Sequence edits to a minibinder for a Methanofollis response regulator

The target is a response regulator transcription factor from Methanofollis, possibly a single domain of it. The binder has 94 residues.

Target sequence: LIILDLLMPEMDGFEMMKQIHERGFTAPIIILTADIQDSTKEKCYEMGVATCINKPVKKDELLAAIREILDRSGI

Starting binder: QRVPYVNDGEYGASDFDIIVILGPSPESRADRDVILELLRDNRDFFRARGIRVLIFVVERSVPANLREFARRNPGVYVAAGSSRALLDRFFPRR

In silico complex, binder last:
């Protein structure tokens, strides 16, 4: 499970996700984004992320996403 | 050594159940604090499952409060570097 900040210097989260995938790693990804536009959420889902969470990150929302993914993965 | 952070190629992505990658902006530092609080408040959940967490910040060095958190919370590891360093250290090419 990877929790990934979308907005980072030099390499945004979408490019990081692409690089991770190209290197053969397929772990589920939660994207953290300040961009609440529907087009950003659509791009997240098109790229196969497990979920997108809007900033400011709410602790309960993030925990619920983590628990669901870990349970689904058998962890 | 019981150093709670990752310096070199001793660890890879497969050594962690959760990998958190955060940028250096004020917003991302606020997210870091929320994640630390989440880990602290749910310690029993993570410990019962043996979950190992890497927190990587895209910064020049690991902040002192993050190092202290990892020291106090077994199973939590911390590192810092560029986005490229993250990929090369933890997601090496096959």
């Amino acid at each position: 499970l990877i929790i990934l900040d979308l907005l980072m210097p030099e390499m945004d989260g979408f490019e990081m996700m692409k690089q991770i995938h190209e290197r053969g790693f397929t772990a589920p990804i939660i994207i953290l984004t300040a961009d609440i536009q529907d087009s950003t959420k659509e791009k997240c889902y098109e790229m196969g992320v497990a979920t997108c969470i809007n900033k400011p990150v709410k602790k309960d929302e993030l925990l619920a996403a983590i628990r669901e993914i870990l349970d689904r993965s058998g962890i | 050594q019981r150093v709670p952070y990752v310096n070199d190629g001793e660890y890879g992505a497969s050594d962690f159940d959760i990998i958190v990658i955060l940028g250096p902006s004020p917003e991302s530092r606020a997210d870091r604090d929320v994640i630390l609080e989440l880990l602290r408040d749910n310690r029993d959940f993570f410990r019962a499952r043996g979950i190992r967490v890497l927190i990587f910040v895209v910064e020049r060095s690991v902040p002192a409060n993050l190092r202290e958190f990892a020291r106090r919370n077994p199973g939590v590891y911390v590192a810092a570097g560029s986005s490229r360093a993250l990929l090369d250290r933890f997601f090496p090419r096959r």

The site centers on a target strand, Leu1 to Asp5, which pairs with the binder's first strand. On one side, the binder's first helix meets target Lys55, Lys59 and a hydrophobic patch of Leu62, Leu63 and Ile66. On the other, its third helix and tail cover target Met11, Met16, Ile20, Arg23 and Phe25.

All structures and binding effects here are computed and await experimental confirmation. Each round edits the parent sequence, the best design so far, and is compared with it. Edits are always on the binder and come in groups, so individual explanations are inferences.

Round 1. Leu22→Phe + Leu38→Glu + Arg49→Asp + Arg93→Tyr ranks lower. Binder Leu38 lies against target Lys59, Leu62, Leu63 and Ile66, whereas glutamate loses Leu62 and Ile66. A charge on this hydrophobic patch probably costs more than is gained by removing like-charge pairings with target Arg67 and Arg23.

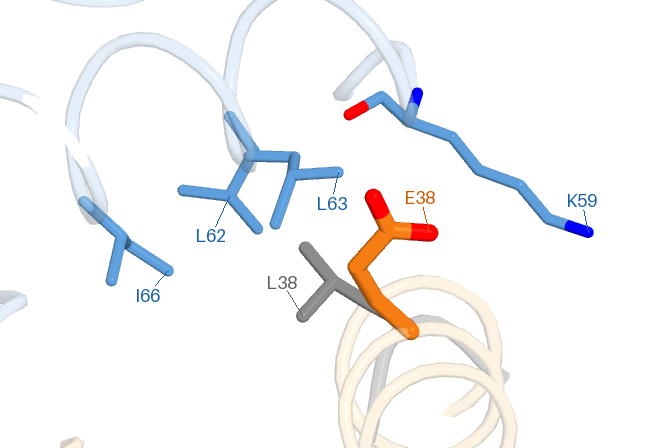
Leu38→Glu beside target Lys59, Leu62, Leu63 and Ile66, with the old side chain gray, the new one orange and target residues blue. Throughout, dashed lines are the polar contacts of just the one model drawn; some don't hold up in repeat predictions, and the text doesn't count them.

Round 2. Ile21→Tyr + Ser83→Gly + Leu87→Tyr is predicted to bind worse. Both tyrosines keep their predecessors' packing partners, and binder Tyr87 adds a hydrogen bond to target Gln19. However, Gly83 gives up target Met11, and binder Asp88 loses its salt bridge to target Arg23, which may outweigh the gains.

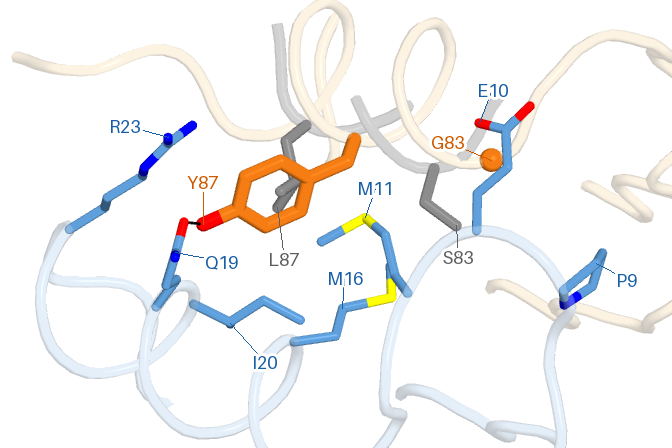
Leu87→Tyr + Ser83→Gly near target Met11, Met16, Gln19 and Arg23.

Round 3. With Ser14→Asp + Asp17→Gln + Ser83→Ala + Asp88→Glu, predicted affinity is higher, and this becomes the parent sequence. Binder Gln17 keeps the backbone pairing with target Leu1 and adds contact with Ile75. Ala83 offers target Met11 a nonpolar neighbor, plausibly a better match than serine. The gain comes even though Glu88 lacks the aspartate's salt bridge to target Arg23.

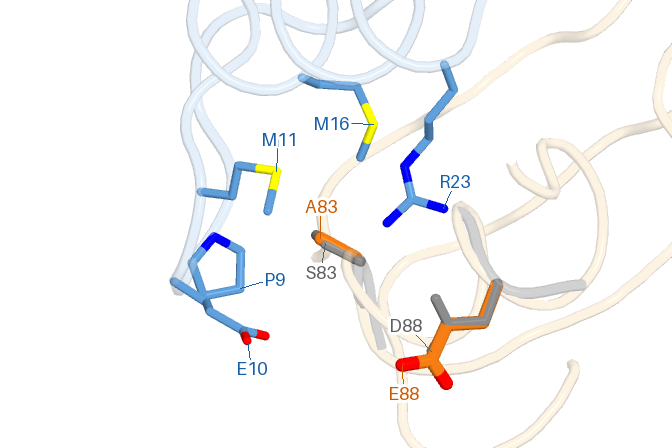
Ser83→Ala + Asp88→Glu near target Met11, Met16 and Arg23.

Round 4. Ala13→Ser + Gln17→Met + Val58→Pro + Leu87→Phe is predicted to be harmful. Binder Ser13 only grazes target Phe25, Pro58 loses target Pro9, and Phe87 trades target Met11 for Ile20. Thinner hydrophobic coverage is a likely cause, and proline is also poorly suited to the strand at position 58.

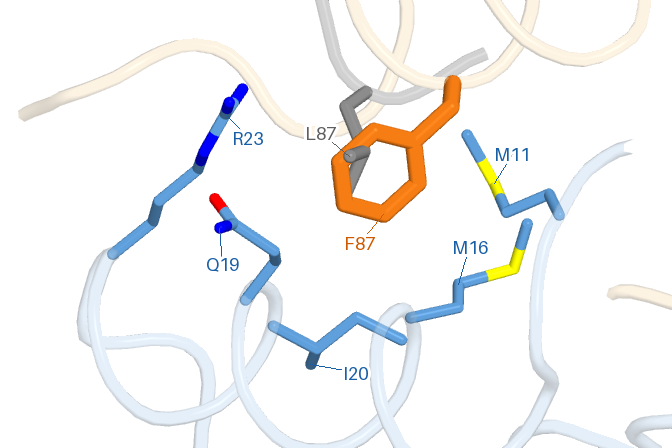
Leu87→Phe among target Met11, Met16, Gln19, Ile20 and Arg23.

Round 5. The design with Ile19→Val + Leu22→Ile + Leu38→Phe is predicted to bind more weakly. Binder Val19 preserves the strand pairing, and Phe38 reaches the same target residues as leucine. The edited positions thus explain little, although contacts with target Met8, Phe25 and Lys59 lapse elsewhere.

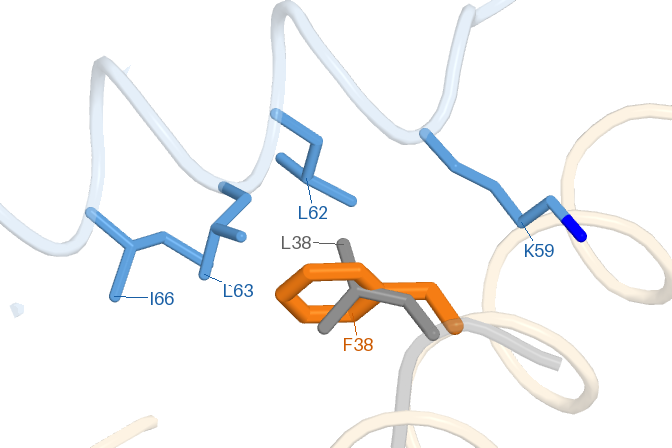
Leu38→Phe against target Lys59, Leu62, Leu63 and Ile66.

Round 6. Leu22→Glu + Glu37→Asp + Arg49→Lys + Arg94→Lys ranks below the parent sequence. The shorter Asp37 loses the salt bridge to target Lys59, and Glu22 brings a negative charge near target Asp5. Either could hurt. Both new lysines retain the earlier contacts, with target Ile75 and Phe25 respectively.

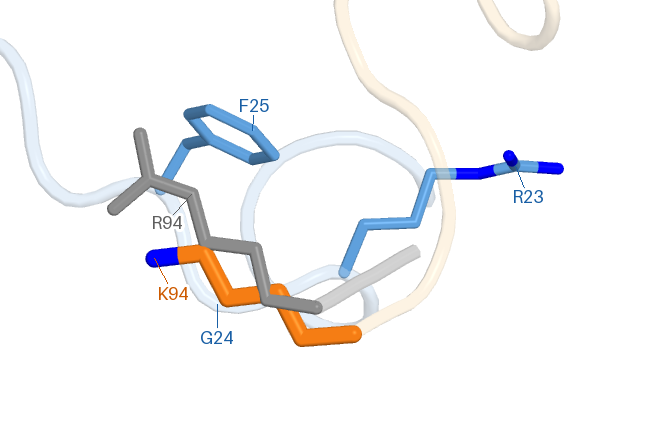
Arg94→Lys beside target Arg23, Gly24 and Phe25.

Round 7. Gln1→Gly + Gly12→Thr + Phe45→Tyr is predicted to bind better and is carried forward. Binder positions 1 and 12 have no lasting target contact before or after, while Tyr45 stays on target Arg67 and loses Leu70. A hydroxyl may suit this partly polar edge, but the contacts do not account for the improvement.

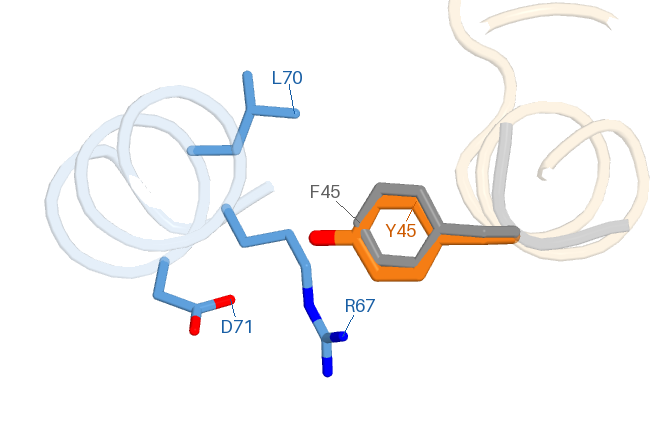
Phe45→Tyr near target Arg67, Leu70 and Asp71.

Round 8. Tyr11→Arg + Glu27→Ala + Arg93→Pro ranks about level with the parent sequence, which is retained. Binder position 11 stays clear of the target, and Ala27 only brushes target Lys55. Pro93 removes a positive charge near target Arg23 but also most of that contact, so the effects may cancel.

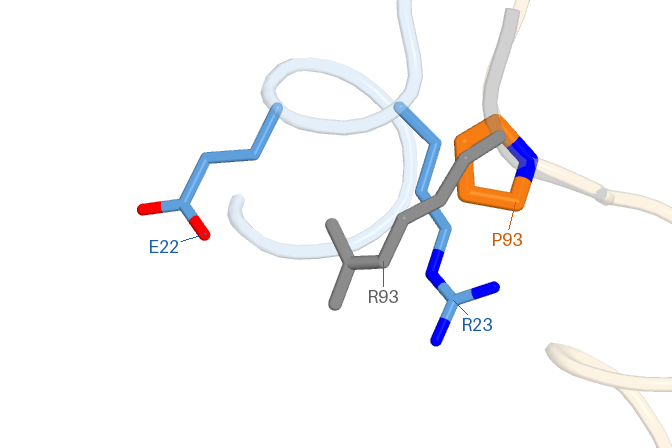
Arg93→Pro near target Glu22 and Arg23.

Round 9. Predicted affinity is lower for Ala13→Pro + Pro24→Ala + Arg94→Gln. Binder positions 13 and 94 still meet target Phe25, but Ala24 lets go of target Pro9. Nearby, binder Ser28 and Asp31 lose hydrogen bonds to target Lys55 and Val57, suggesting that Pro24 helps position the start of the first helix.

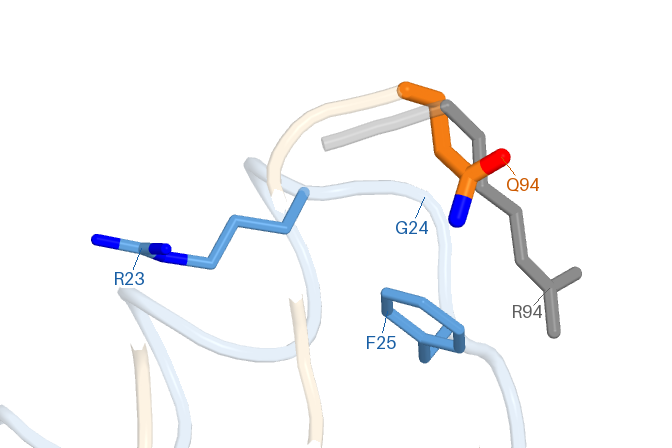
Arg94→Gln beside target Arg23, Gly24 and Phe25.

Round 10. Leu38→His + Glu88→Met + Arg93→Tyr is predicted to bind worse. Binder His38 hydrogen-bonds to the backbone of target Lys59 but abandons Leu62, Leu63 and Ile66, probably a poor exchange. Met88, like the glutamate, has only marginal contact with target Arg23, while Tyr93 still rests on it.

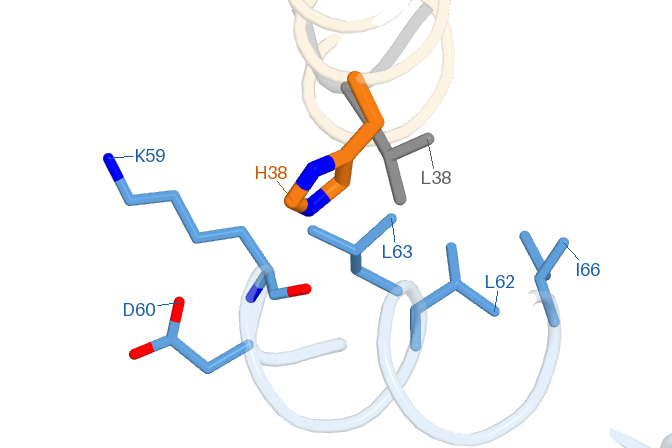
Leu38→His near target Lys59, Leu62, Leu63 and Ile66.

Round 11. Pro24→Ala + Asp31→Asn + Phe46→Gln + Phe90→Gly ranks far lower. Neutral Asn31 loses the salt bridge to target Lys55 and the hydrogen bond to the Val57 backbone, and Ala24 again releases target Pro9. The two phenylalanines hardly touch the target, but replacing them may weaken the binder's own core.

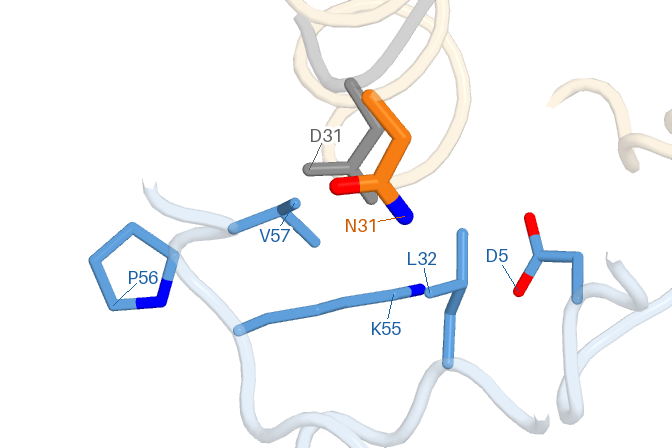
Asp31→Asn near target Leu32, Lys55 and Val57.

Round 12. With Asp14→Met + Glu37→Asp + Asn42→Phe, the binder is predicted to bind much more weakly. This time Asp37 keeps the salt bridge to target Lys59, and Phe42 meets target Leu63 as asparagine did. Binder Leu38 loses target Ile66, perhaps through crowding by the new ring, but the contacts leave so large a drop mostly unexplained.

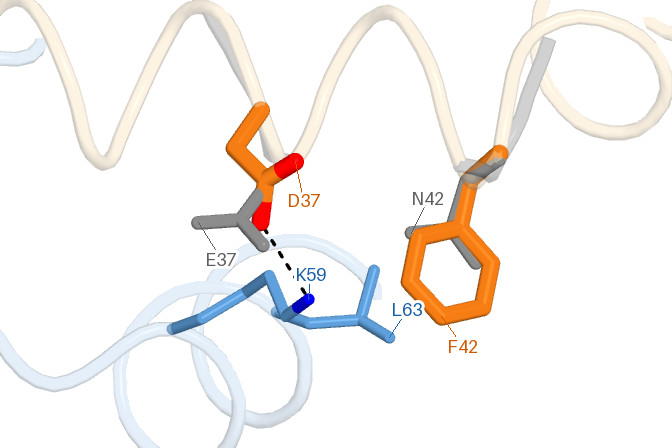
Asn42→Phe + Glu37→Asp beside target Lys59 and Leu63.

Round 13. Val58→Leu + Phe91→Asn + Pro92→Leu is predicted to be very harmful. Binder Phe91 sits among target Ile2, Ile20 and Phe25, whereas asparagine only hydrogen-bonds to Arg23. Binder Phe90 gains contact with target Ile20 and Phe25, apparently without making up the loss. Leu58 exchanges target Pro9 for Met8.

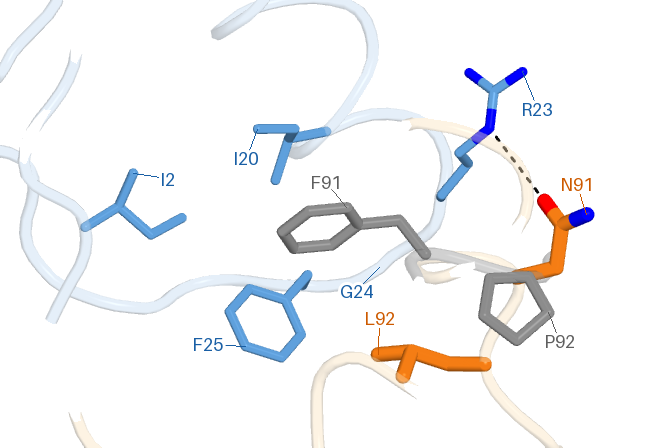
Phe91→Asn + Pro92→Leu near target Ile2, Ile20, Arg23 and Phe25.

Round 14. Pro4→Leu + Leu86→Ala + Arg93→Pro is predicted to bind more tightly and becomes the parent sequence. Binder Leu4 stays away from the target, and Ala86 largely withdraws from target Met16. Yet binder Arg84 gains target Met11, Leu87 gains Ile20, and Glu88 forms a salt bridge with Arg23, so the smaller alanine may let the third helix settle better. Pro93 was also present in round 8 without a net gain, so it cannot be credited alone.

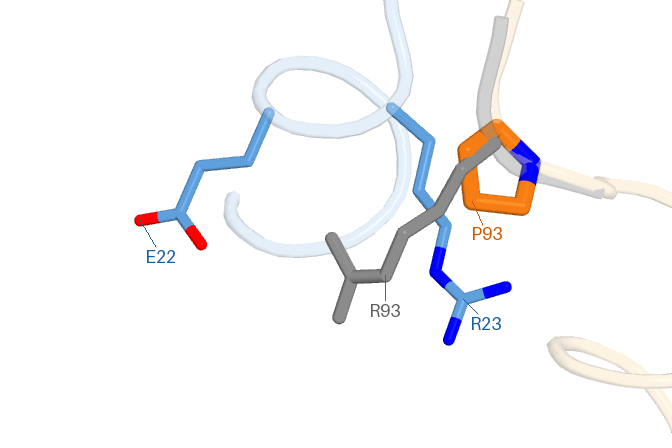
Arg93→Pro near target Glu22 and Arg23.

Round 15. Ile21→Trp + Val34→Gln + Glu88→Trp ranks far below the parent sequence. Binder Trp21 keeps the strand pairing and reaches target Met16, as tyrosine did in round 2, but may be too bulky here. Gln34 loses contact with target Lys59, and Trp88 forfeits the salt bridge to target Arg23.

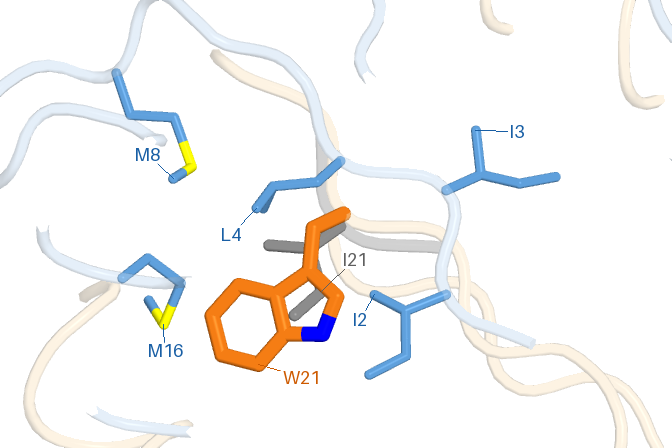
Ile21→Trp near target Leu4, Met8 and Met16.

Round 16. Predicted affinity is much lower with Ile19→Trp + Leu87→Asp + Phe91→Ile. Binder Asp87 forms a salt bridge with target Arg23 but leaves Met16, Gln19 and Ile20, while binder Glu88 loses its own bridge. Ile91 no longer reaches target Ile2, which Trp19 now touches. Trading hydrophobic packing for charge at position 87 is a likely contributor.

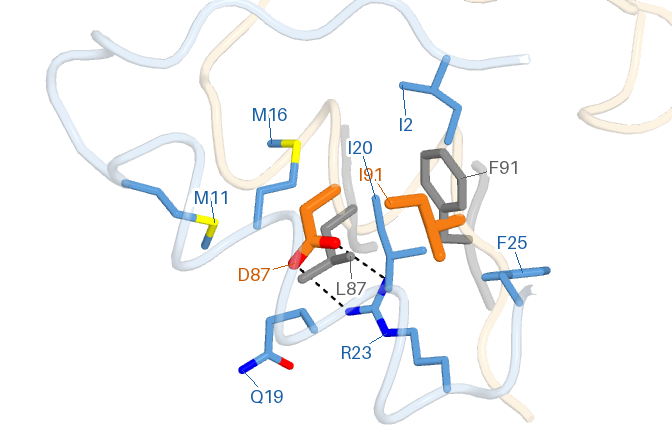
Leu87→Asp + Phe91→Ile among target Ile2, Met16, Ile20, Arg23 and Phe25.

Round 17. Leu38→Val + Ala86→Asp + Pro93→Asp is predicted to bind far worse. Binder Val38 is hydrophobic but seems too short for target Leu62 and Ile66, and it is less favorable in a helix. Neither aspartate forms a salt bridge, and Asp86 puts a charge on a helix that faces the target's methionines.

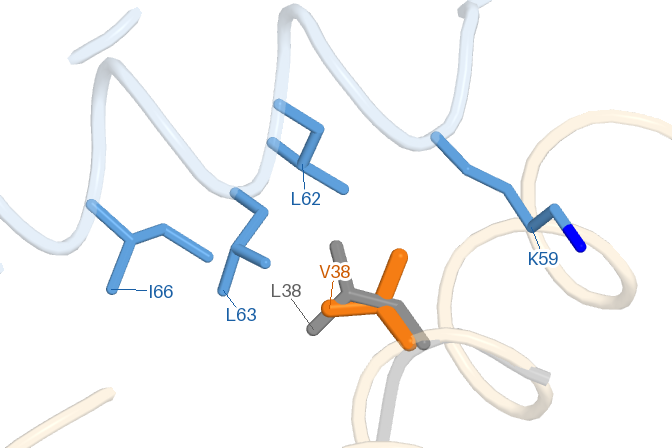
Leu38→Val beside target Lys59, Leu62, Leu63 and Ile66.

The best design is that of round 14, which also carries the edits of rounds 3 and 7. It ranks far higher than the starting binder, and its interface is predicted with confidence.

Final binder: GRVLYVNDGEYTADDFQIIVILGPSPESRADRDVILELLRDNRDYFRARGIRVLIFVVERSVPANLREFARRNPGVYVAAGSARAALERFFPPR

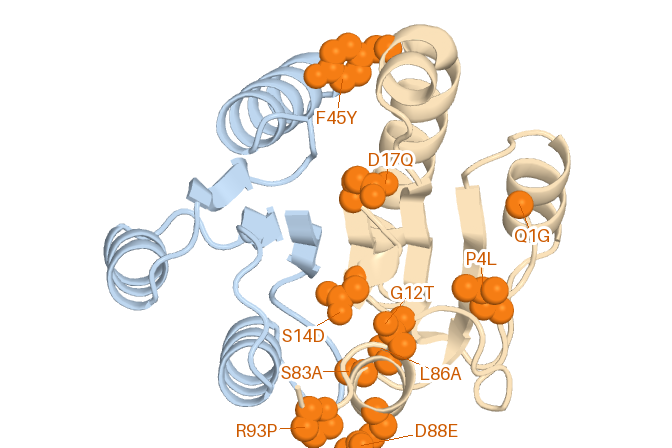
The final complex, with the target pale blue, the binder pale orange and side chains that differ from the start as orange spheres.

The predictions favor a binder whose residues 17 to 21 pair with the target's Leu1–Asp5 strand, with hydrophobic anchors on both sides. Binder Leu38 covers target Leu62, Leu63 and Ile66, Leu87 covers Met16 and Ile20, and Phe91 sits among Ile2, Ile20 and Phe25. Every design that replaces one of these anchors ranks lower, though always with other edits present.

Around them, the predictions favor acidic side chains facing the target's basic ones: binder Asp31 with Lys55, Glu37 and Asp41 with Lys59, and Glu88 with Arg23. They also favor keeping binder Pro24 and Val58 against target Pro9, and are compatible with small alanines at 83 and 86. The changes to avoid are polar or charged residues at the anchors, aromatic rings in place of binder Ile21, Leu38 or Leu87, and new polar contacts gained at the cost of hydrophobic packing.